The surface of the target that this binder covers is a patch made mostly of helix, with a rim of loops beside it. Small alanines and an exposed phenylalanine give it greasy spots, and lysines, glutamines and acidic residues surround them. A binder here needs to fill shallow apolar ground while also satisfying polar and charged neighbors.

The target is a glyoxalase/bleomycin resistance protein/dioxygenase superfamily protein from Bacteroidota, and the chain used may be a single domain of it. The binder is a nanobody, numbered here simply by counting along the chain. Structures and binding effects alike were computed, not measured in any experiment.

Target sequence: MLQLNHLSLSVPDVAATKAVFEEFFGFTCKTIKGDNVIAVLRGEGNQCVVLTTQKQTEAYPKDFHFGFIVKTQSEVDDTYQKLAQAGFAGEAPRKIRDSYGFYFHIPGNILTEVSCPL
Starting nanobody: QVQLVESGGGLVQAGGSLRLSCAASGFTFSTYFMYWYRQAPGKEREWVAAISNDGSLTRYADSVKGRFTISRDNAKNTVYLQMNSLKPEDTAVYYCNVLLKNRAGKYEQYWGQGTQVTVSA

The predicted pose of the binder on its target:
Amino acid sequence: MLQLNHLSLSVPDVAATKAVFEEFFGFTCKTIKGDNVIAVLRGEGNQCVVLTTQKQTEAYPKDFHFGFIVKTQSEVDDTYQKLAQAGFAGEAPRKIRDSYGFYFHIPGNILTEVSCPL
Amino acid sequence: QVQLVESGGGLVQAGGSLRLSCAASGFTFSTYFMYWYRQAPGKEREWVAAISNDGSLTRYADSVKGRFTISRDNAKNTVYLQMNSLKPEDTAVYYCNVLLKNRAGKYEQYWGQGTQVTVSA
Repeated sequence: MLQLNHLSLSVPDVAATKAVFEEFFGFTCKTIKGDNVIAVLRGEGNQCVVLTTQKQTEAYPKDFHFGFIVKTQSEVDDTYQKLAQAGFAGEAPRKIRDSYGFYFHIPGNILTEVSCPL
Repeated sequence: QVQLVESGGGLVQAGGSLRLSCAASGFTFSTYFMYWYRQAPGKEREWVAAISNDGSLTRYADSVKGRFTISRDNAKNTVYLQMNSLKPEDTAVYYCNVLLKNRAGKYEQYWGQGTQVTVSA
């Protein structure tokens, strides 16, 4: 069975974005290339995130995002509080269709979601 | 076992500067974000600043942006808060803070005892 477990993101500040993934999402940086031009991160299981240095004139579409689905509302709230503590807080978690969650932006203004099913 | 010890607080005139330090022990300091909070009498503790494990990312509350600078020295297990252009509204006890995962995988906050900053008009 195919599982989506690999993501590559172009970001303006690889070191800052790497720090966010390590602190909040449980990733560990395994490889750094070119003085933080590329970082390869590993998460739970075989999850892989690659961060590459973005050109200044490139941006993702406004509604582009990725997310983390967690098991419970308590986990969503805990993650929100930790991100808020680090200055990433947007709107607090709320019901959104069939889920409970919130959105925020990581460095590079990339929209990110944390949610759990209802 | 986790210890955070703040120092450098005191009495200062408005417009003045102070540099706070927080010495950390009992955990692997260089792998975690560090935080500063403050609490004025009768008010809730409020977030002031955050710094990433290697110092590459810093964030500030709007009320202190442009006046305060958070930094760290991982060789000395110390985080700093340089406070410039101080206002009476900055009067508070300032706390160093870290979030660590416990053995159940849940984040727990650890706090120092705090250091008093008093800004006179």

In the starting model, Phe33 in CDR1 sat against the target's Ala19, Glu23 and Phe24, and its backbone hydrogen-bonded to Glu23. Binder residues Tyr35, Tyr37, Trp47, Asn97 and Gln109 gathered around the target's Gln85. In CDR2, Ala50, Ser56, Leu57 and Arg59 covered Ala15, Ala16, Ala86 and Phe88, while Leu99 and Tyr107 in CDR3 reached Lys82. This was the first incumbent, the design each mutant had to beat.

The first mutant paired F33M in CDR1 with D54F in CDR2. Seemingly, its predicted affinity for the target, compared with that of the incumbent, was lower. Phe33 had been touching Ala19, Glu23 and Phe24, while Asp54 only brushed the target's Lys18. Neither new side chain could be placed with confidence. One possible reason is that the pair gave up both an aromatic ring and a negative charge near a lysine, but the two effects cannot be separated. The incumbent stayed.

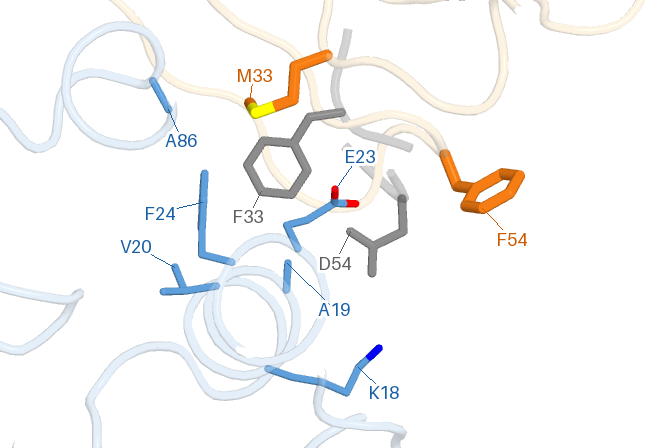
F33M/D54F near target residues Ala19, Glu23, Phe24 and Lys18, with the old side chains in gray, the new ones in orange and the target's residues in blue. Throughout, dashed lines are the polar contacts of just the one model drawn; some don't hold up in repeat predictions, and the text doesn't count them.

Next came F33Y alone, a substitution that keeps the ring and adds a hydroxyl. The predicted change in the binder's hold on the target: much looser. The old phenylalanine lay against Ala19, Glu23 and Phe24; the tyrosine had no reliable placement, so its own contacts cannot be read. The added polar group may have been poorly suited to a spot that phenylalanine filled with a purely apolar ring. The starting design remained the incumbent.

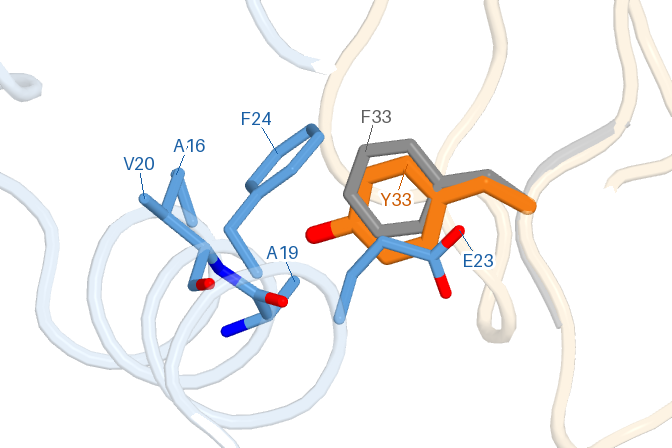
F33Y laid onto the earlier design's pose, with target residues Ala19, Glu23 and Phe24 among those drawn.

The following mutant combined F33Y with L99P, the second substitution falling in CDR3. Its modelled interaction lost a great deal of strength against the incumbent. Leu99 had rested on the target's Lys82, and Phe33 held its usual place by Glu23 and Phe24. Neither replacement settled into a dependable position. Since F33Y alone had already been predicted to do badly, this result says little about the proline. The incumbent was unchanged.

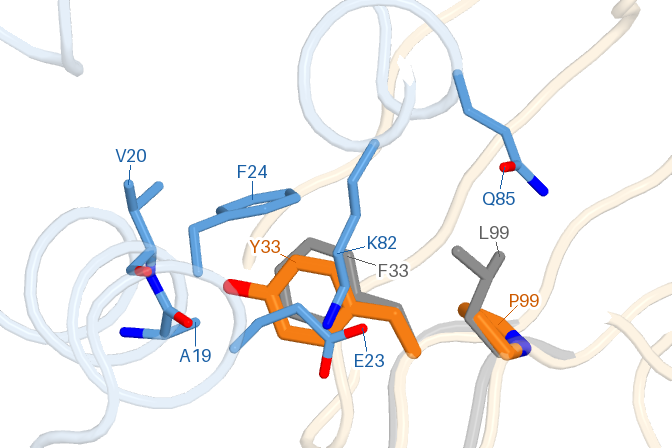
F33Y/L99P laid onto the earlier design's pose, with target residues Glu23, Phe24, Lys82 and Gln85 among those drawn.

Another pair followed: S56A in CDR2 and K106N in CDR3. Together, S56A/K106N likely favored complex formation, by the computed comparison. Ser56 had hydrogen-bonded through its side chain to the backbone of the target's Ala15; Ala56 gave up that bond but still touched Ala15. Lys106 had only grazed Asp78, and Asn106 made no lasting contact. A small apolar side chain may suit the ground beside Ala15, though the pair leaves open which substitution helped. Both were carried forward in the new incumbent.

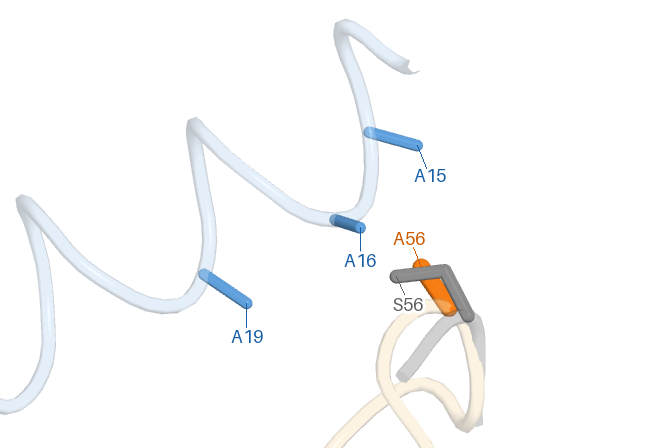
S56A beside target residues Ala15, Ala16 and Ala19.

With alanine now at position 56, A56I tested a much bulkier apolar side chain there. Seemingly, the variant's predicted affinity, compared with that of the incumbent, was far lower. Ala56 had been resting against the target's Ala15, whereas the isoleucine could not be positioned with any certainty. Greasiness alone therefore does not seem to be enough; the likelier trouble is size, with too little room for a branched side chain. Ala56 was kept.

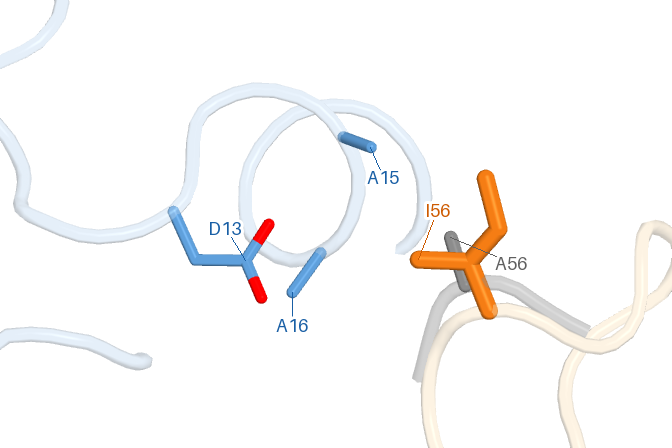
A56I near target residues Asp13, Ala15 and Ala16.

D54P, also in CDR2, replaced an acidic residue with a rigid, uncharged one. The predicted change in the binder's grip: much looser. In the incumbent, Asp54 formed a salt bridge with the target's Lys18, and proline cannot do so. Losing that attraction between opposite charges is a plausible reason for the drop, although the proline's own position was too uncertain to interpret. Asp54 stayed in the incumbent.

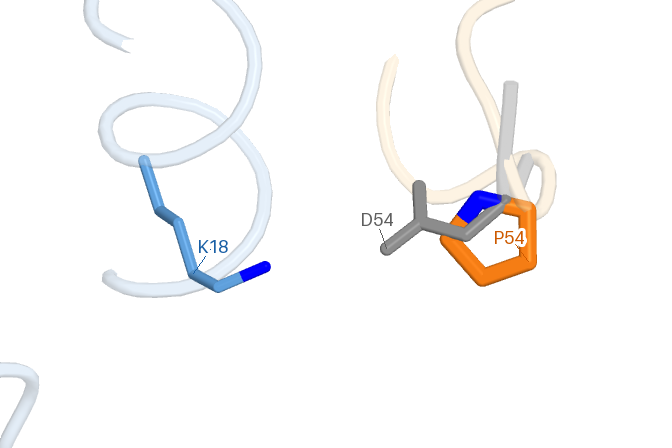
D54P near the target's Lys18.

In CDR3, N97K exchanged a short, neutral amide for a long, positively charged side chain. The modelled interaction of this mutant lost strength against the incumbent, though the drop was not among the largest. Asn97 had hydrogen-bonded to the target's Gln85, and Lys97 did the same. The listed contacts therefore do not explain the loss. What the mutant does show is that keeping a hydrogen bond on paper need not preserve the predicted binding. Asn97 was retained.

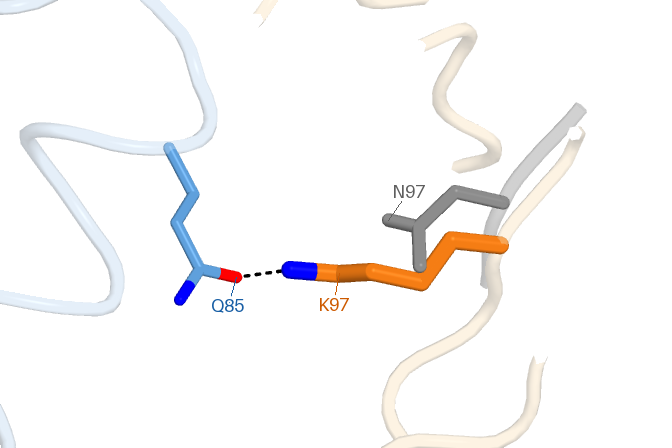
N97K near the target's Gln85.

F33K/N97L then changed CDR1 and CDR3 at once, putting a charge where there had been a ring and a greasy side chain where there had been an amide. The pair likely disfavored complex formation, and strongly so in the prediction. Phe33 had been in contact with Ala19, Glu23, Phe24 and Ala86, and Asn97 had been bonded to Gln85. Neither new residue had a trustworthy placement. Each swap reverses the polarity of its position, which may be the problem, but the pair does not show how much each one cost. The incumbent held.

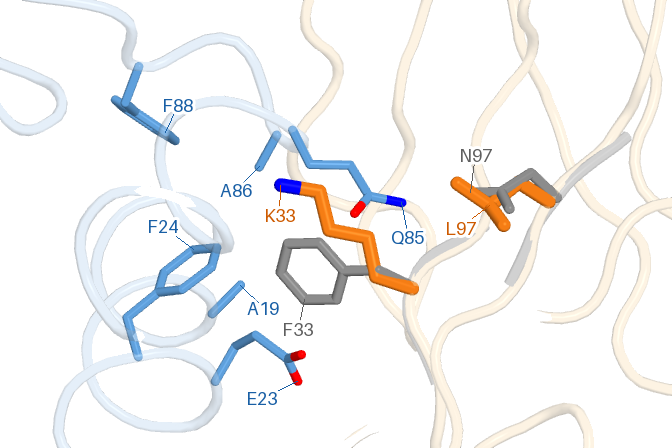
F33K/N97L laid onto the earlier design's pose, with target residues Glu23, Phe24, Gln85 and Ala86 among those drawn.

Y32N changed the residue next door to Phe33, swapping a large aromatic side chain for a small polar one. Seemingly, its predicted affinity for the target, compared with that of the incumbent, was higher. Tyr32 had made no lasting contact with the target, and neither did Asn32. The contacts offer no explanation for the gain, so any effect would have to be indirect. Y32N joined S56A and K106N in the new incumbent.

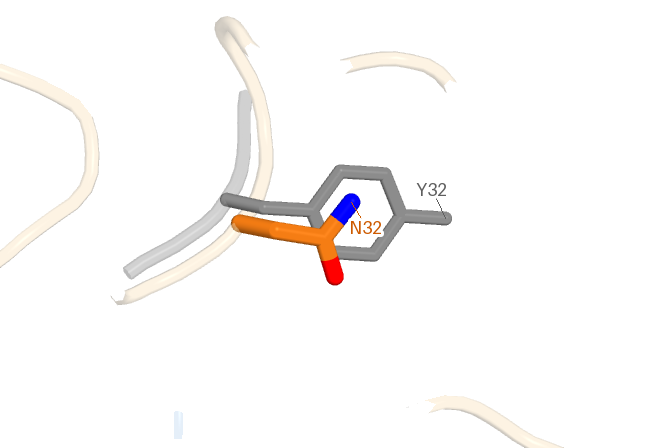
Y32N, with no target residue close enough to be drawn.

The next mutant carried two CDR2 substitutions, A50V and L57K. The predicted change in the binder's hold: much looser. Ala50 had touched the target's Ala86, and Leu57 had covered Ala16 and Phe88. In the mutant the whole binder settled in a different pose, with Val50 against Gly90 and Lys57 against Gly87. Placing a charge where leucine had met apolar residues may have helped to unseat it, but the valine changed too, so the blame cannot be assigned. Ala50 and Leu57 stayed.

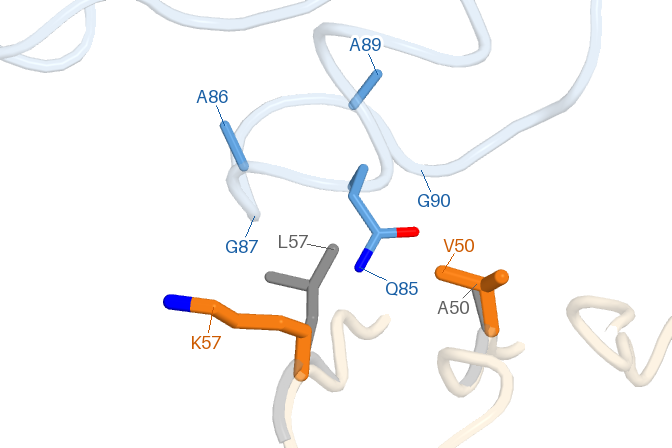
A50V/L57K, with the old binder laid onto the new pose and target residues Ala86, Gly87 and Gly90 among those drawn.

S52E, again in CDR2, replaced a small polar side chain with a longer, negatively charged one. The modelled interaction lost much of its strength against the incumbent. Ser52 had made only slight contact with the target's Ala19, and the glutamate found no dependable position. A plausible reading is that a bigger, charged group is unwelcome so close to a small apolar residue. Ser52 remained.

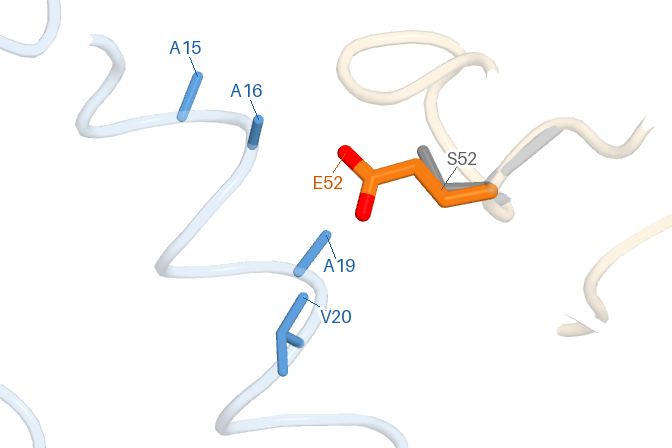
S52E laid onto the earlier design's pose, with target residues Ala15, Ala16, Ala19 and Val20.

L57G/R59F altered two CDR2 neighbors, removing one side chain and turning the other from charged to aromatic. The pair likely disfavored complex formation, again by a wide predicted margin. Leu57 had covered Ala16 and Phe88. Arg59 had lain along Ala86, Gly87 and Phe88 while its side chain hydrogen-bonded to the backbone of Gly87. Glycine has no side chain to cover anything, and phenylalanine cannot make that hydrogen bond. Either loss might matter, and the pair does not tell them apart. The incumbent was not replaced.

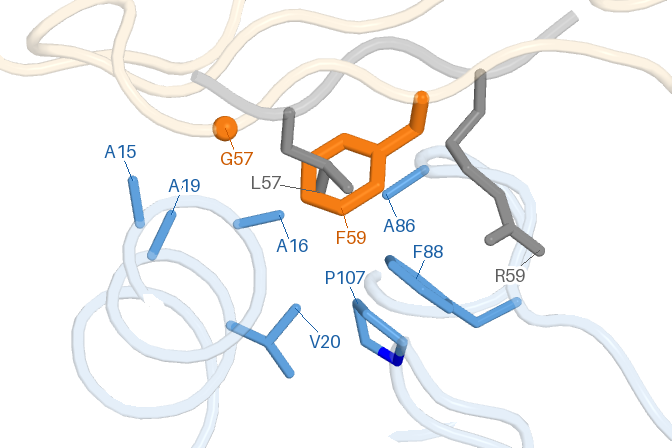
L57G/R59F near target residues Ala16, Ala86 and Phe88, among others drawn.

D54L returned to the acidic position in CDR2, this time with a flexible apolar side chain. Seemingly, its predicted affinity, compared with that of the incumbent, was far lower. Asp54 made only light contact with Lys18 in this version of the model, and Leu54 could not be placed reliably. As with the proline, the missing negative charge near a lysine is the simplest explanation. Asp54 stayed once more.

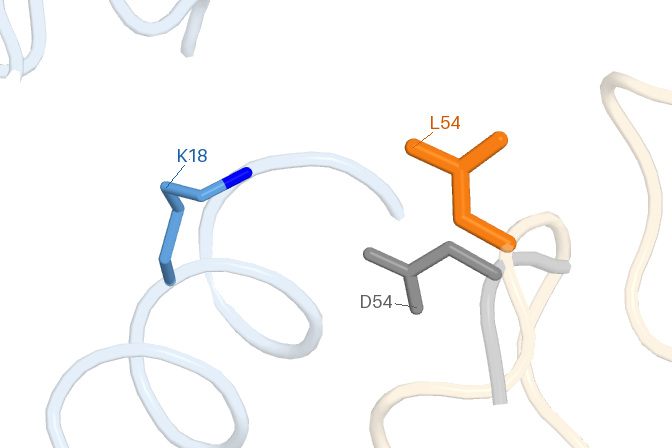
D54L near the target's Lys18.

Y35L, in CDR1, traded an aromatic side chain for a smaller aliphatic one. The predicted change in the binder's grip on the target: much looser. Tyr35 had lain against Gln85 and Ala86, and the leucine's contacts were too uncertain to read. Leucine is still apolar, so the loss may reflect the missing ring, with its broad face and its hydroxyl. Tyr35 was kept.

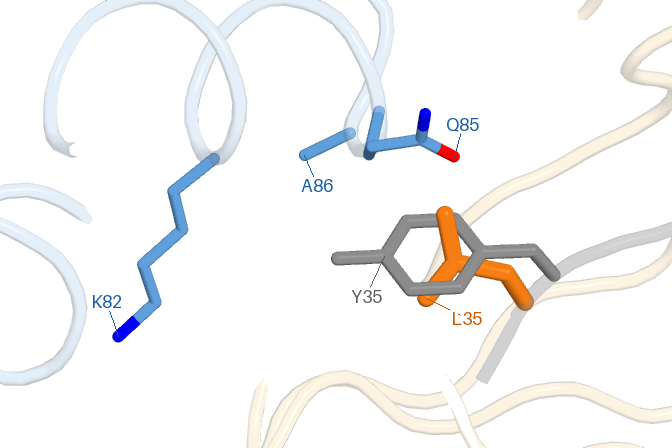
Y35L near target residues Lys82, Gln85 and Ala86.

F33V brought a small, branched apolar residue to the much-tested CDR1 position. The mutant's modelled interaction lost a large share of its strength against the incumbent. Phe33 had been touching Glu23, Phe24 and Ala86, and valine had no confident placement there. Valine is apolar but much smaller than phenylalanine, so it probably covers too little of this surface. Phe33 stayed in place.

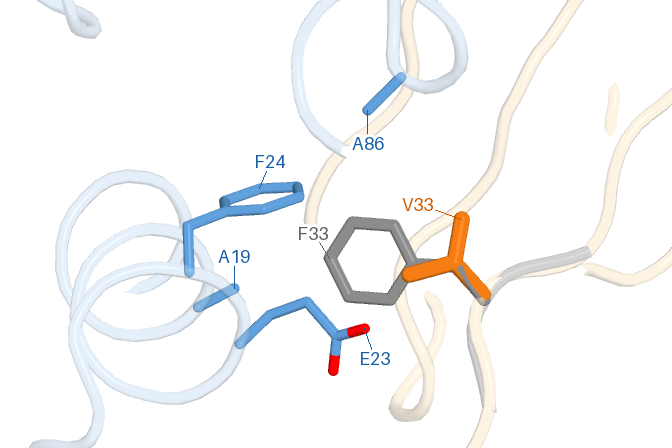
F33V laid onto the earlier design's pose, with target residues Ala19, Glu23, Phe24 and Ala86.

Q109N, in CDR3, shortened a side chain while keeping its amide. The substitution likely favored complex formation, according to the prediction. Gln109 had both hydrogen-bonded to and rested against the target's Gln85; Asn109 kept the hydrogen bond. Elsewhere, Tyr37 gained a hydrogen bond to Gln85, and Leu99 came into contact with Gln81. The shorter amide may have let its neighbors settle closer. Q109N was carried forward.

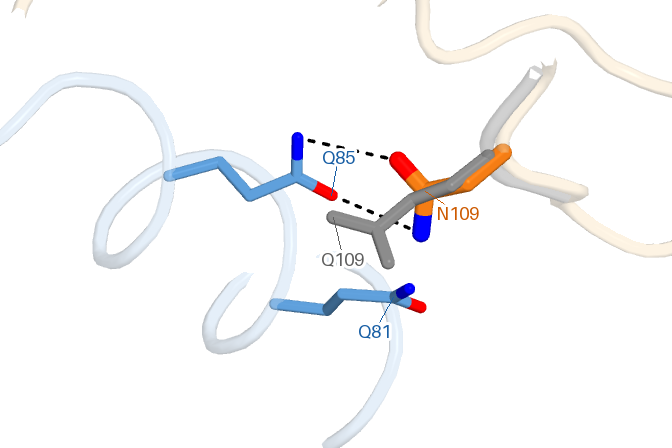
Q109N near target residues Gln81 and Gln85.

That mutant was the overall best, carrying Y32N, S56A, K106N and Q109N, and its predicted binding was far better than that of the starting design.

Final nanobody: QVQLVESGGGLVQAGGSLRLSCAASGFTFSTNFMYWYRQAPGKEREWVAAISNDGALTRYADSVKGRFTISRDNAKNTVYLQMNSLKPEDTAVYYCNVLLKNRAGNYENYWGQGTQVTVSA

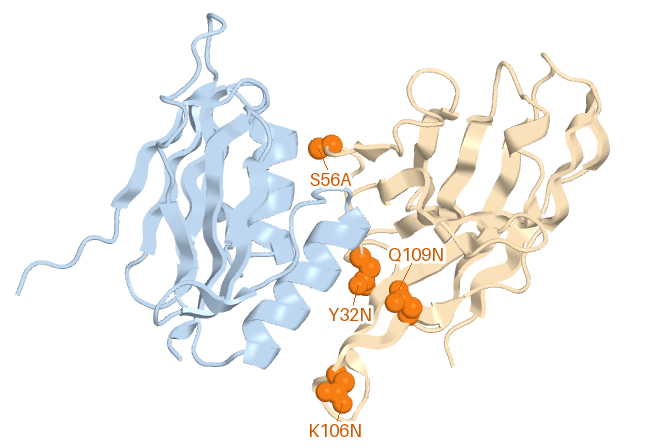
The whole final complex, with the target in pale blue, the binder in pale orange and the side chains that differ from the start as orange spheres.

What does this target want from a binder? The predictions favor phenylalanine at position 33, against Ala19, Glu23, Phe24 and Ala86. Tyrosine and valine each fared much worse there alone, while methionine and lysine were tried only in losing pairs. Tyrosine is favored at 35, beside Gln85. Gln85 itself is a polar hub, met by Tyr37, Trp47, Asn97 and Asn109. Short amides look suitable at 97 and 109, and lysine at 97 was predicted to weaken binding even with its hydrogen bond intact.

In CDR2, the predictions favor an aspartate at 54 to face Lys18, and small residues at 52 and 56. Alanine at 56 arrived together with K106N, so its own benefit is unproven, but isoleucine there looked clearly too large. Ala50, Leu57 and Arg59 are best left alone around Ala16, Ala86, Gly87 and Phe88, although they were tested only in pairs. Leu99 and Tyr107 cover the area around Lys82, and the one change at 99 came alongside a harmful one. The gain from Y32N, a residue that never touched the target, is a reminder that contacts do not explain everything.

The things to avoid, as far as the predictions go, are bulk beside Ala15, a large acidic side chain near Ala19, loss of the negative charge facing Lys18, and anything other than phenylalanine at the center of CDR1.